# Reading a nanobody interface on RsfS

The binder covered a patch of the ribosomal silencing factor RsfS made of β-strands, loops and part of a helix, where aliphatic and aromatic side chains lay beside acidic ones. Every structure and outcome here came from computer prediction rather than laboratory measurement.

Target sequence: MHIDALKTLVLDALEELKARDIAVLDVSRLTSVTDLMVVASGTSNRHLAALSDKVIQAAKEQGVPPLGVEGEAGADWVLVDLGDLVVHIMLPETRELYDLERLWADLPTDGVALEEEAHGAS

Starting nanobody: QVQLVESGGGLVQPGRSLRLSCAASGYTFRFLALAWYRQAPGKQRELVASINFDGSTNYADSVKGRFTISRDNGKNTVYLQMNSLKPEDTAVYYCNVPGMGYWGQGTQVTVSS

Here is the predicted structure of the unmutated complex.
């Protein structure tokens, strides 16, 4: 599936279930393992689960089964790895605490943020 | 699901150093935040240090300047370098994936003369 179509699929799923503060980051310069990172907030642990399930189901229906899903029941942070696109779905407090917004501090919130430094050099 | 295994704990004298390791399984490590927590006898578990997937770090005030968290995405491993150890650093240290509910079994660190 083309990355633009995959992005649209994920955004539509998140918007259908009323995810908040959806951001799309082009991380291709930060890592070679994925191209886009989508970050969204939910209002409760149950809402995070519903959002992740919707993304997973929508991806499976289009022949893109997740490579991995992380986050136990009741988690404050769920990750869905779709290969070229990774989705992070978080409670707002968790999102603030783990400083994901720092990746966007130099850019307007209506755009894709890029980090110039590669932290995955290991 | 990711599994976490800590190692490197032990008994050391005050002022000495230890390096803890946390090996993670699975394919998602480079997308995860990782953290070290500790729990001393009779106390609540507390955050010591965290590292995001982009390498940015955060530290508890009690360990700033003495402890350094780092990660090696090629080895699926996070480290805690603990310098200038004090008796109050004595605790079981746990590796954790923040917000996702994943915890290691813990490794004991004892700082005693």
């Amino acid at each position: 599936m083309h990355i633009d179509a995959l992005k649209t699929l994920v955004l539509d799923a998140l918007e259908e279930l009323k995810a908040r503060d959806i951001a799309v980051l082009d991380v291709s310069r930060l890592t070679s393992v994925t191209d886009l990172m989508v970050v969204a907030s939910g209002t409760s642990n149950r809402h995070l689960a519903a959002l992740s399930d919707k993304v997973i189901q929508a991806a499976k229906e289009q022949g893109v089964p997740p490579l991995g899903v992380e986050g136990e029941a009741g988690a404050d942070w769920v990750l869905v790895d779709l290969g070229d696109l990774v989705v992070h779905i978080m409670l707002p407090e968790t999102r603030e605490l783990y400083d994901l917004e720092r990746l966007w501090a130099d850019l307007p919130t209506d755009g894709v943020a890029l980090e110039e430094e590669a932290h995955g050099a290991s | 699901q990711v599994q976490l295994v800590e190692s490197g704990g032990g008994l050391v004298q005050p002022g000495r150093s230890l390096r803890l390791s946390c090996a993670a399984s699975g394919y998602t490590f480079r997308f995860l935040a990782l953290a070290w927590y500790r729990q001393a006898p009779g106390k609540q578990r507390e955050l010591v240090a965290s590292i995001n997937f982009d390498g940015s770090t955060n530290y508890a005030d009690s360990v700033k300047g003495r402890f350094t968290i780092s990660r090696d995405n090629g080895k699926n491993t996070v480290y805690l370098q603990m310098n200038s150890l004090k008796p109050e650093d004595t605790a079981v240290y746990y590796c954790n994936v923040p917000g996702m509910g994943y915890w290691g079994q813990g490794t004991q660190v004892t700082v005693s003369s």

Residues are numbered sequentially along each chain, not by an antibody scheme. All mutations were in the binder, whose binding loops are CDR1, CDR2 and CDR3, and each variant was built on and compared with the best design so far.

## Variant 1

The first variant combined p.Phe31Ile, p.Gly55Val and p.Tyr102Asp. In CDR1, Phe31 had rested against target Val33, Thr34, Leu79 and Val86. Gly55 in CDR2 had no stable partner, while Tyr102 in CDR3 hydrogen-bonded to target Glu70 and the Gly71 backbone.

Predicted binding was greatly reduced, and no reliable pose emerged. Losing aromatic bulk or bringing a carboxylate near target Glu70 could each have been responsible.

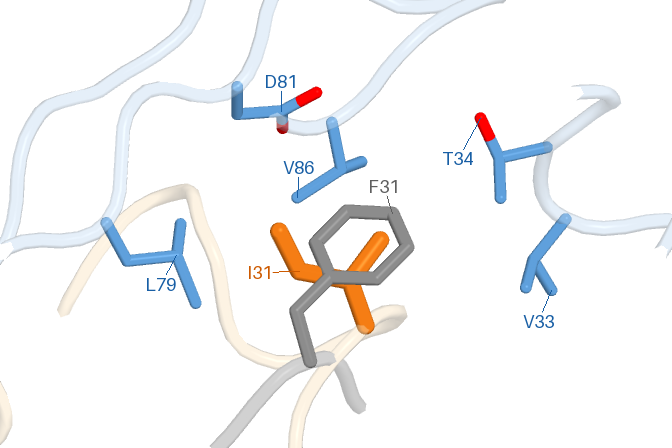
Binder p.Phe31Ile near target Val33, Leu79 and Val86, with the old side chain gray, the new one orange and target residues blue. Here and below, any dashes link polar atoms that lie close in one sampled model; the discussion ignores those that don't recur across predictions.

## Variant 2

Next came p.Thr28Asp, p.Pro98Ile and p.Met100Asn. Binder Thr28 had hydrogen-bonded to target Glu70, and Pro98 lay against target Tyr98. Met100 contacted target Glu70, Gly71 and Trp77 and formed a backbone hydrogen bond with Glu72.

This combination was far inferior by the score and could not be placed confidently. Charge repulsion at target Glu70 or a reshaped CDR3 may have contributed.

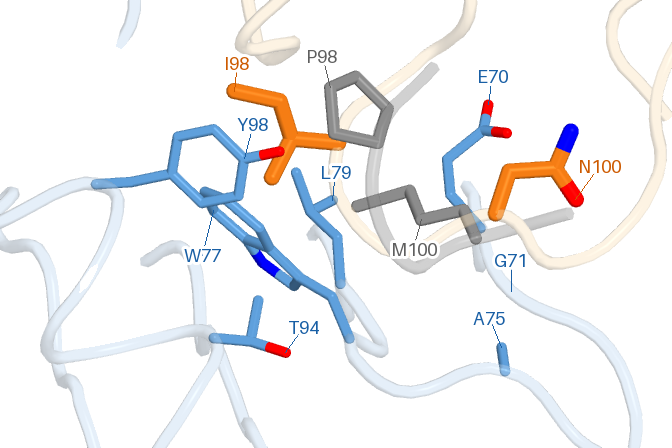
Binder p.Met100Asn and p.Pro98Ile near target Glu70, Trp77 and Tyr98.

## Variant 3

The single mutation p.Phe53Leu replaced a CDR2 ring that touched target Met37, Leu100 and Leu103.

It was predicted to boost binding greatly and was carried forward. Of those partners, Leu53 kept only Leu100, so added contact did not explain the gain. Perhaps the smaller side chain fitted this hydrophobic spot with less strain.

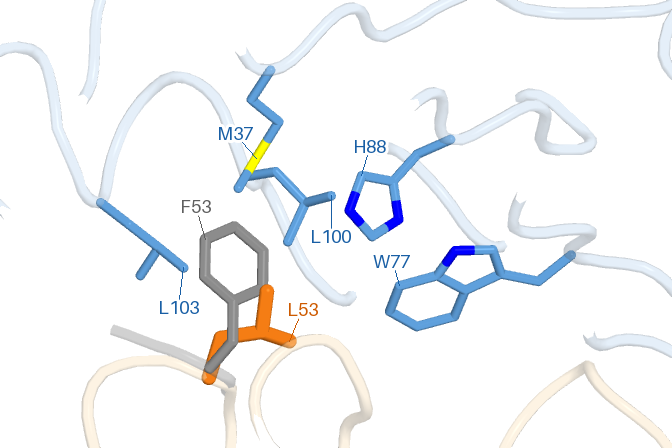
Binder p.Phe53Leu near target Met37, Leu100 and Leu103.

## Variant 4

CDR3 received p.Pro98Gly, p.Met100Tyr and p.Gly101Asn. Pro98 had met target Tyr98, Met100 lay against target Glu70, Gly71 and Trp77, and Gly101 grazed target Glu72.

Predicted binding fell sharply, leaving the pose uncertain. Removing a proline and relocating a glycine may have altered the loop's shape.

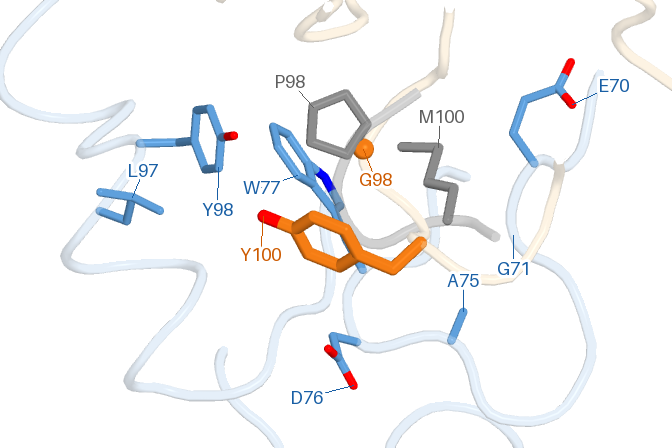
Binder p.Met100Tyr and p.Pro98Gly, overlaid on the earlier pose, near target Glu70, Trp77 and Tyr98.

## Variant 5

This variant carried p.Tyr27Arg, p.Phe31Trp and p.Tyr102Ile. Tyr27 in CDR1 had only brushed target Asp81, Phe31 occupied the patch around target Leu79 and Val86, and Tyr102 hydrogen-bonded to target Glu70 and Gly71.

Predicted binding was improved, and all three mutations were kept. Arg27 formed a salt bridge with target Asp81 and touched Leu67. Trp31 gave up target Val33 but reached Val27, Thr31 and Met37, while Ile102 lost the tyrosine's hydrogen bonds. Fuller hydrophobic packing and the charge pair plausibly outweighed that loss, though neither was tested alone.

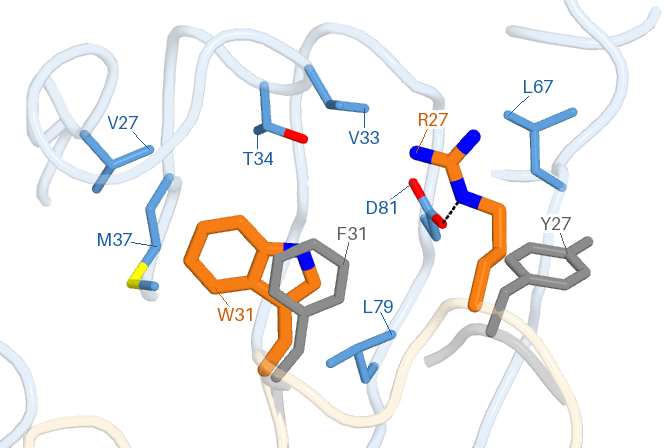
Binder p.Phe31Trp and p.Tyr27Arg near target Val27, Met37, Leu67 and Asp81.

## Variant 6

CDR1 received p.Arg27Leu, p.Arg30Asn and p.Trp31Gln. Arg27 had paired with target Asp81, Arg30 skimmed target Thr31, and Trp31 covered the hydrophobic patch.

The set was predicted to diminish binding severely, and no dependable complex formed. Glutamine was probably a poor replacement for a broad ring on a nonpolar surface, although the salt bridge was removed too.

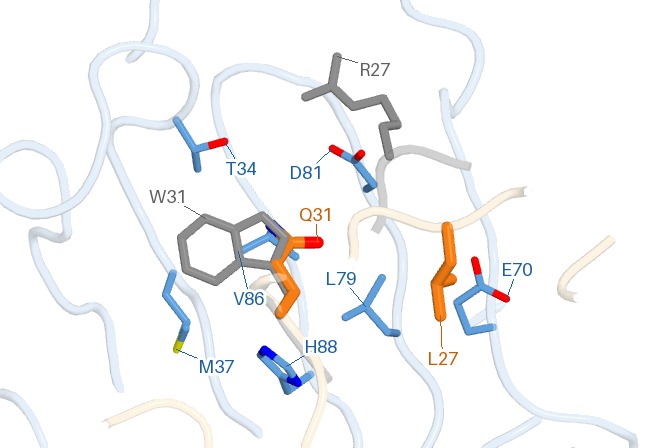
Binder p.Trp31Gln and p.Arg27Leu, overlaid on the earlier pose, near target Met37, Leu79 and Asp81.

## Variant 7

Each loop changed, through p.Leu32Arg, p.Asp54Tyr and p.Met100Glu. Leu32 had lightly touched target Glu70 and Leu79, Asp54 met target Leu103, and Met100 lay between target Glu70 and Trp77.

By the score, the variant was far inferior, with no trustworthy pose. Glu100 might have repelled target Glu70, or the bulkier residues might have crowded the interface.

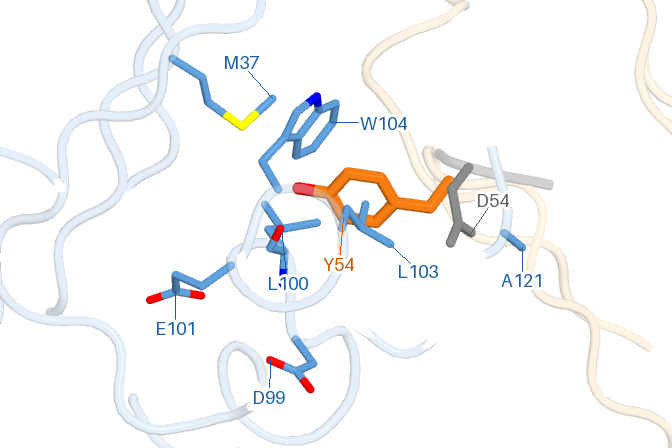
Binder p.Asp54Tyr, overlaid on the earlier pose, near target Leu100, Leu103 and Trp104.

## Variant 8

Here the mutations were p.Leu32Ala, p.Ser56Asn and p.Pro98Tyr. Leu32 had grazed target Glu70 and Leu79, Ser56 in CDR2 had no lasting contact, and Pro98 touched target Tyr98.

Predicted binding was much reduced, and the binder's placement was unclear. Leu32 and Pro98 may have mattered as supports for their loops.

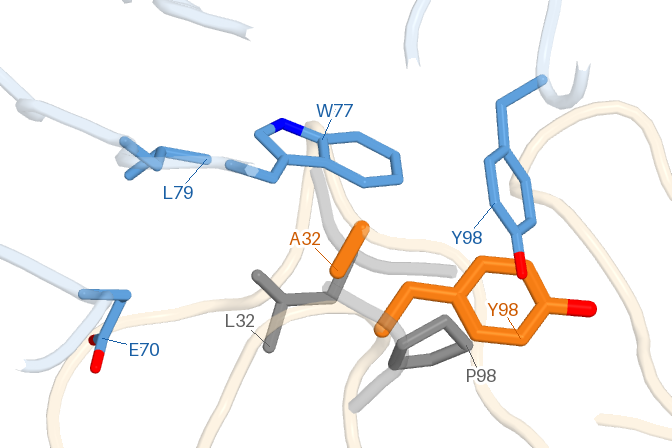
Binder p.Pro98Tyr and p.Leu32Ala, overlaid on the earlier pose, near target Glu70, Leu79 and Tyr98.

## Variant 9

The reversion p.Arg27Tyr accompanied p.Asp54Asn and p.Gly99His. Arg27 had contacted target Leu67 and Asp81, and Asp54 touched target Leu103. Gly99 in CDR3 formed backbone hydrogen bonds with target Asp76 and Trp77.

Together they were predicted to boost binding, giving a new best design so far. His99 kept those backbone bonds, added a hydrogen bond to target Asp76 and nestled against Trp77, Thr94 and Tyr98. Asn54, whose amide can donate hydrogen bonds, bonded to the target Leu103 backbone and reached Trp104. These gains probably offset the lost salt bridge, but their shares were unknown.

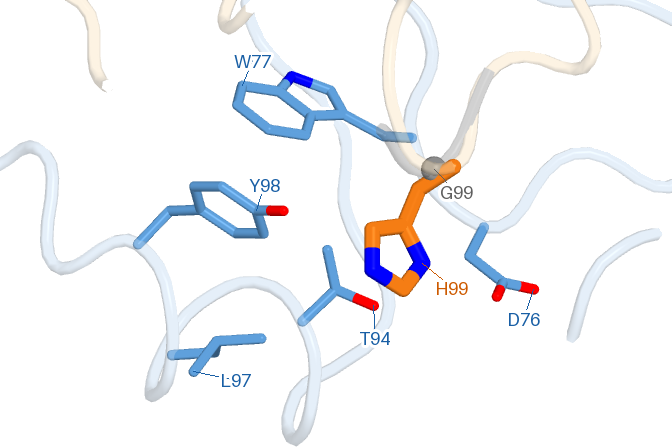
Binder p.Gly99His near target Asp76, Trp77, Thr94 and Tyr98.

## Variant 10

On its own, p.Met100Leu replaced the side chain lying against target Glu70, Gly71 and Trp77.

Predicted binding dropped steeply, and no convincing pose remained. Since leucine is also hydrophobic, the site probably depended on methionine's longer, unbranched and flexible shape.

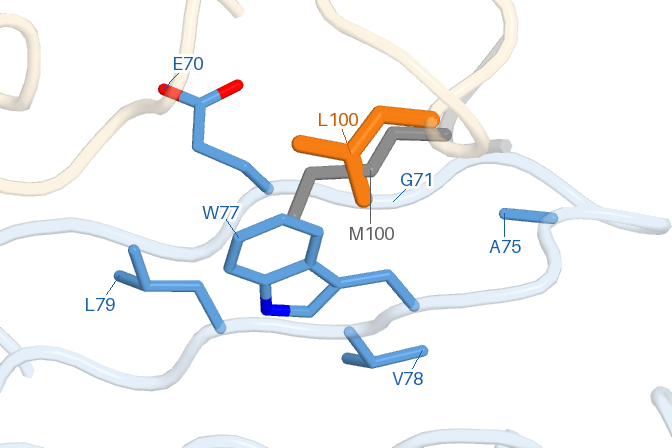
Binder p.Met100Leu near target Glu70, Gly71 and Trp77.

## Variant 11

This variant joined p.Arg30Gln, p.Ala33Val and p.Pro98Met. Arg30 had touched target Thr31, while Ala33 in CDR1 sat against target Trp77 and Tyr98, which binder Pro98 just reached.

It proved far inferior by the score. Gln30 hydrogen-bonded to target Thr31, Val33 kept the alanine's partners, and Met98 grazed target Tyr98. Elsewhere, binder Asn52 lost its bond to the target Tyr98 backbone and Trp31 lost target Val27, suggesting that added bulk had nudged the binder out of place.

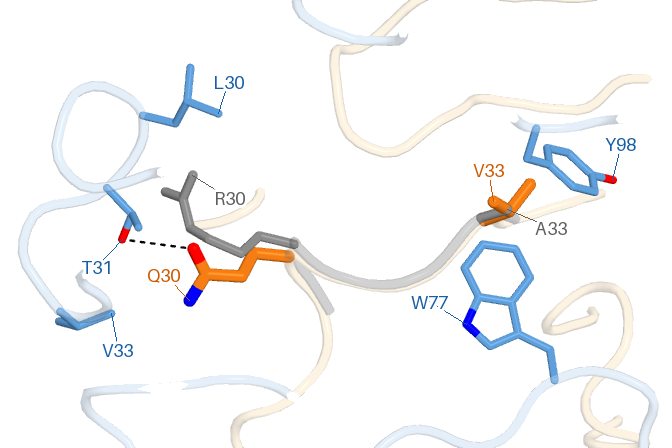
Binder p.Ala33Val and p.Arg30Gln near target Thr31, Trp77 and Tyr98.

## Variant 12

The mutation p.Tyr27His altered a residue in only glancing contact with target Leu67 and Asp81.

Predicted binding was reduced. His27 touched the same residues just as lightly, so local contacts offered no explanation. Binder Asn54, however, lost its bond to target Leu103 and its contact with Trp104, hinting at a small overall shift.

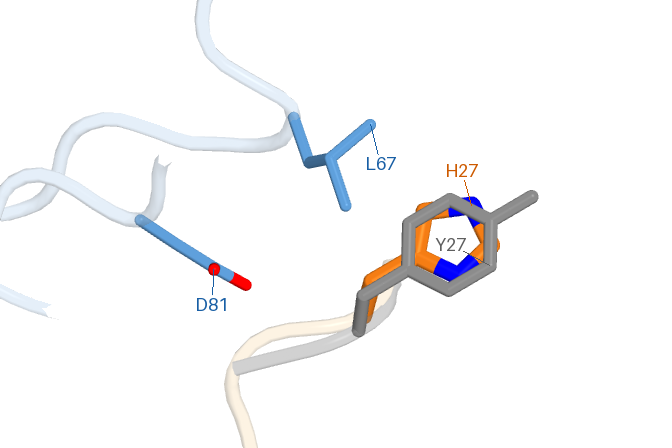
Binder p.Tyr27His near target Leu67 and Asp81.

## Variant 13

The next set was p.Asn52Leu, p.Leu53Ile and p.Met100Ser. Asn52 in CDR2 had hydrogen-bonded to the target Tyr98 backbone, Leu53 touched target Leu100 and Trp104, and Met100 spanned target Glu70, Gly71 and Trp77.

These mutations were predicted to diminish binding greatly. Leu52 lost the hydrogen bond, and Ile53 kept only target Leu100. Ser100 held its backbone bond to target Glu72 but packed against Trp77 alone. New contacts elsewhere with target Trp77 and Tyr98 apparently could not compensate.

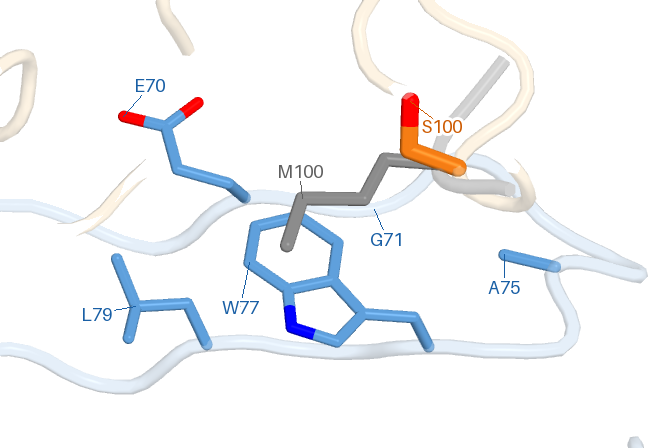
Binder p.Met100Ser near target Glu70, Gly71 and Trp77.

## Variant 14

Here p.Arg30Tyr came with p.Trp31His and p.Leu53Val. Arg30 had met target Thr31, Trp31 covered the patch around target Met37 and Leu79, and Leu53 contacted target Leu100 and Trp104.

Predicted binding was heavily reduced, with no settled pose. Shrinking two hydrophobic anchors may have left both sites underfilled.

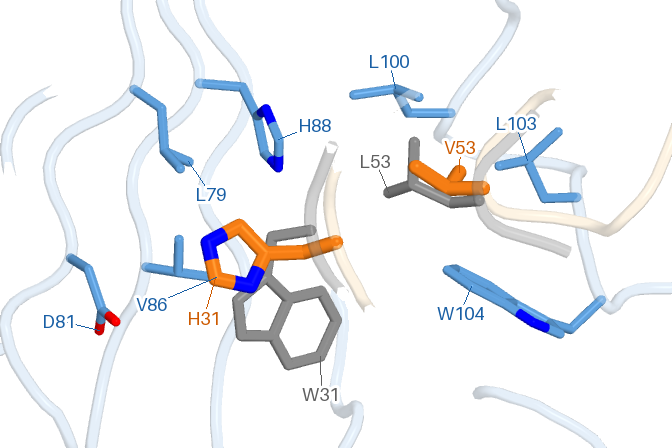
Binder p.Trp31His and p.Leu53Val, overlaid on the earlier pose, near target Leu79, Val86, Leu100 and Trp104.

## Variant 15

This variant comprised p.Leu32Phe, p.His99Tyr and p.Ile102Thr. Leu32 had rested on target Glu70, His99 hydrogen-bonded to target Asp76 beside Trp77 and Tyr98, and Ile102 skimmed target Glu70 and Gly71.

The score rated it far inferior, and its pose was unreliable. Either larger ring could have caused crowding.

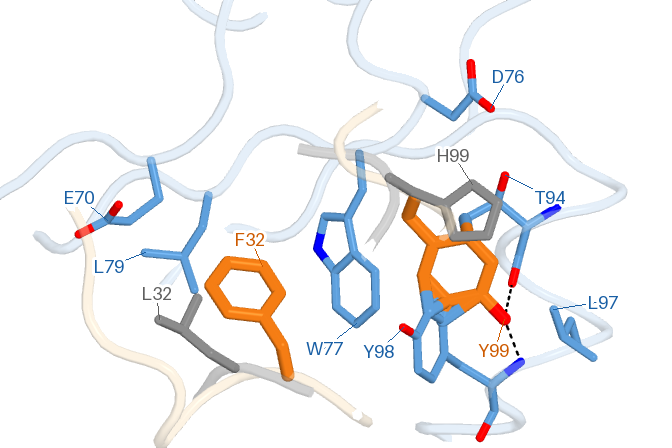
Binder p.His99Tyr and p.Leu32Phe near target Glu70, Asp76, Trp77 and Tyr98.

## Variant 16

The mutation p.Asn54Leu removed an amide that bonded to the target Leu103 backbone and touched Trp104.

It was predicted to diminish binding strongly. Leu54 kept only nonpolar contact with target Leu103, and binder Asn52 lost its bond to target Tyr98. Despite its hydrophobic neighbors, this position seemed to need a small polar residue to hold CDR2 in place.

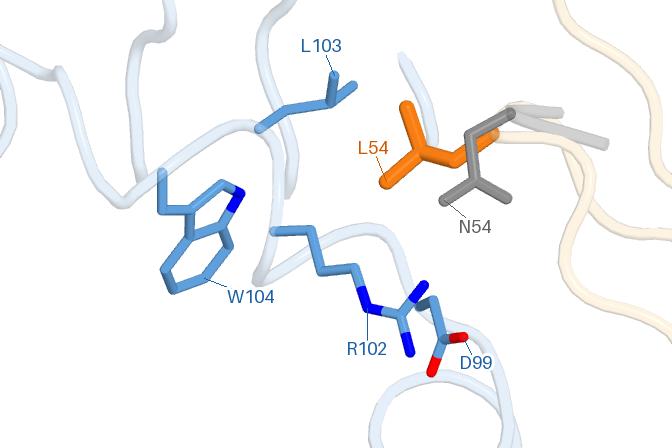
Binder p.Asn54Leu near target Leu103 and Trp104.

## What the predictions favored

Variant 9 was the best overall, with a confidently modelled interface and far better predicted binding than the start. It carried p.Phe31Trp, p.Phe53Leu, p.Asp54Asn, p.Gly99His and p.Tyr102Ile.

Final nanobody: QVQLVESGGGLVQPGRSLRLSCAASGYTFRWLALAWYRQAPGKQRELVASINLNGSTNYADSVKGRFTISRDNGKNTVYLQMNSLKPEDTAVYYCNVPHMGIWGQGTQVTVSS

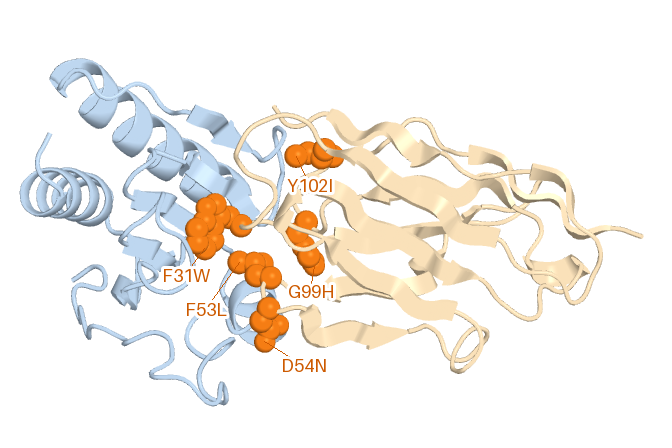
The final complex, with the target pale blue, the binder pale orange and side chains differing from the start as orange spheres.

Single mutations gave the firmest lessons. The predictions favored binder leucine over phenylalanine at 53, beside target Leu100, and asparagine over leucine at 54, by the target Leu103 backbone. They also preferred methionine to leucine at 100, against target Trp77, and tyrosine to histidine at 27.

Combined mutations suggested a large aromatic at binder position 31 for the patch around target Met37, Leu79 and Val86, and histidine at 99 beside target Asp76. Binder Thr28 and Asn52 supplied hydrogen bonds to target Glu70 and Tyr98, respectively.

The predictions argued, more tentatively, for avoiding acidic residues near target Glu70, smaller side chains at binder position 31, extra bulk at Ala33 and any replacement of Pro98.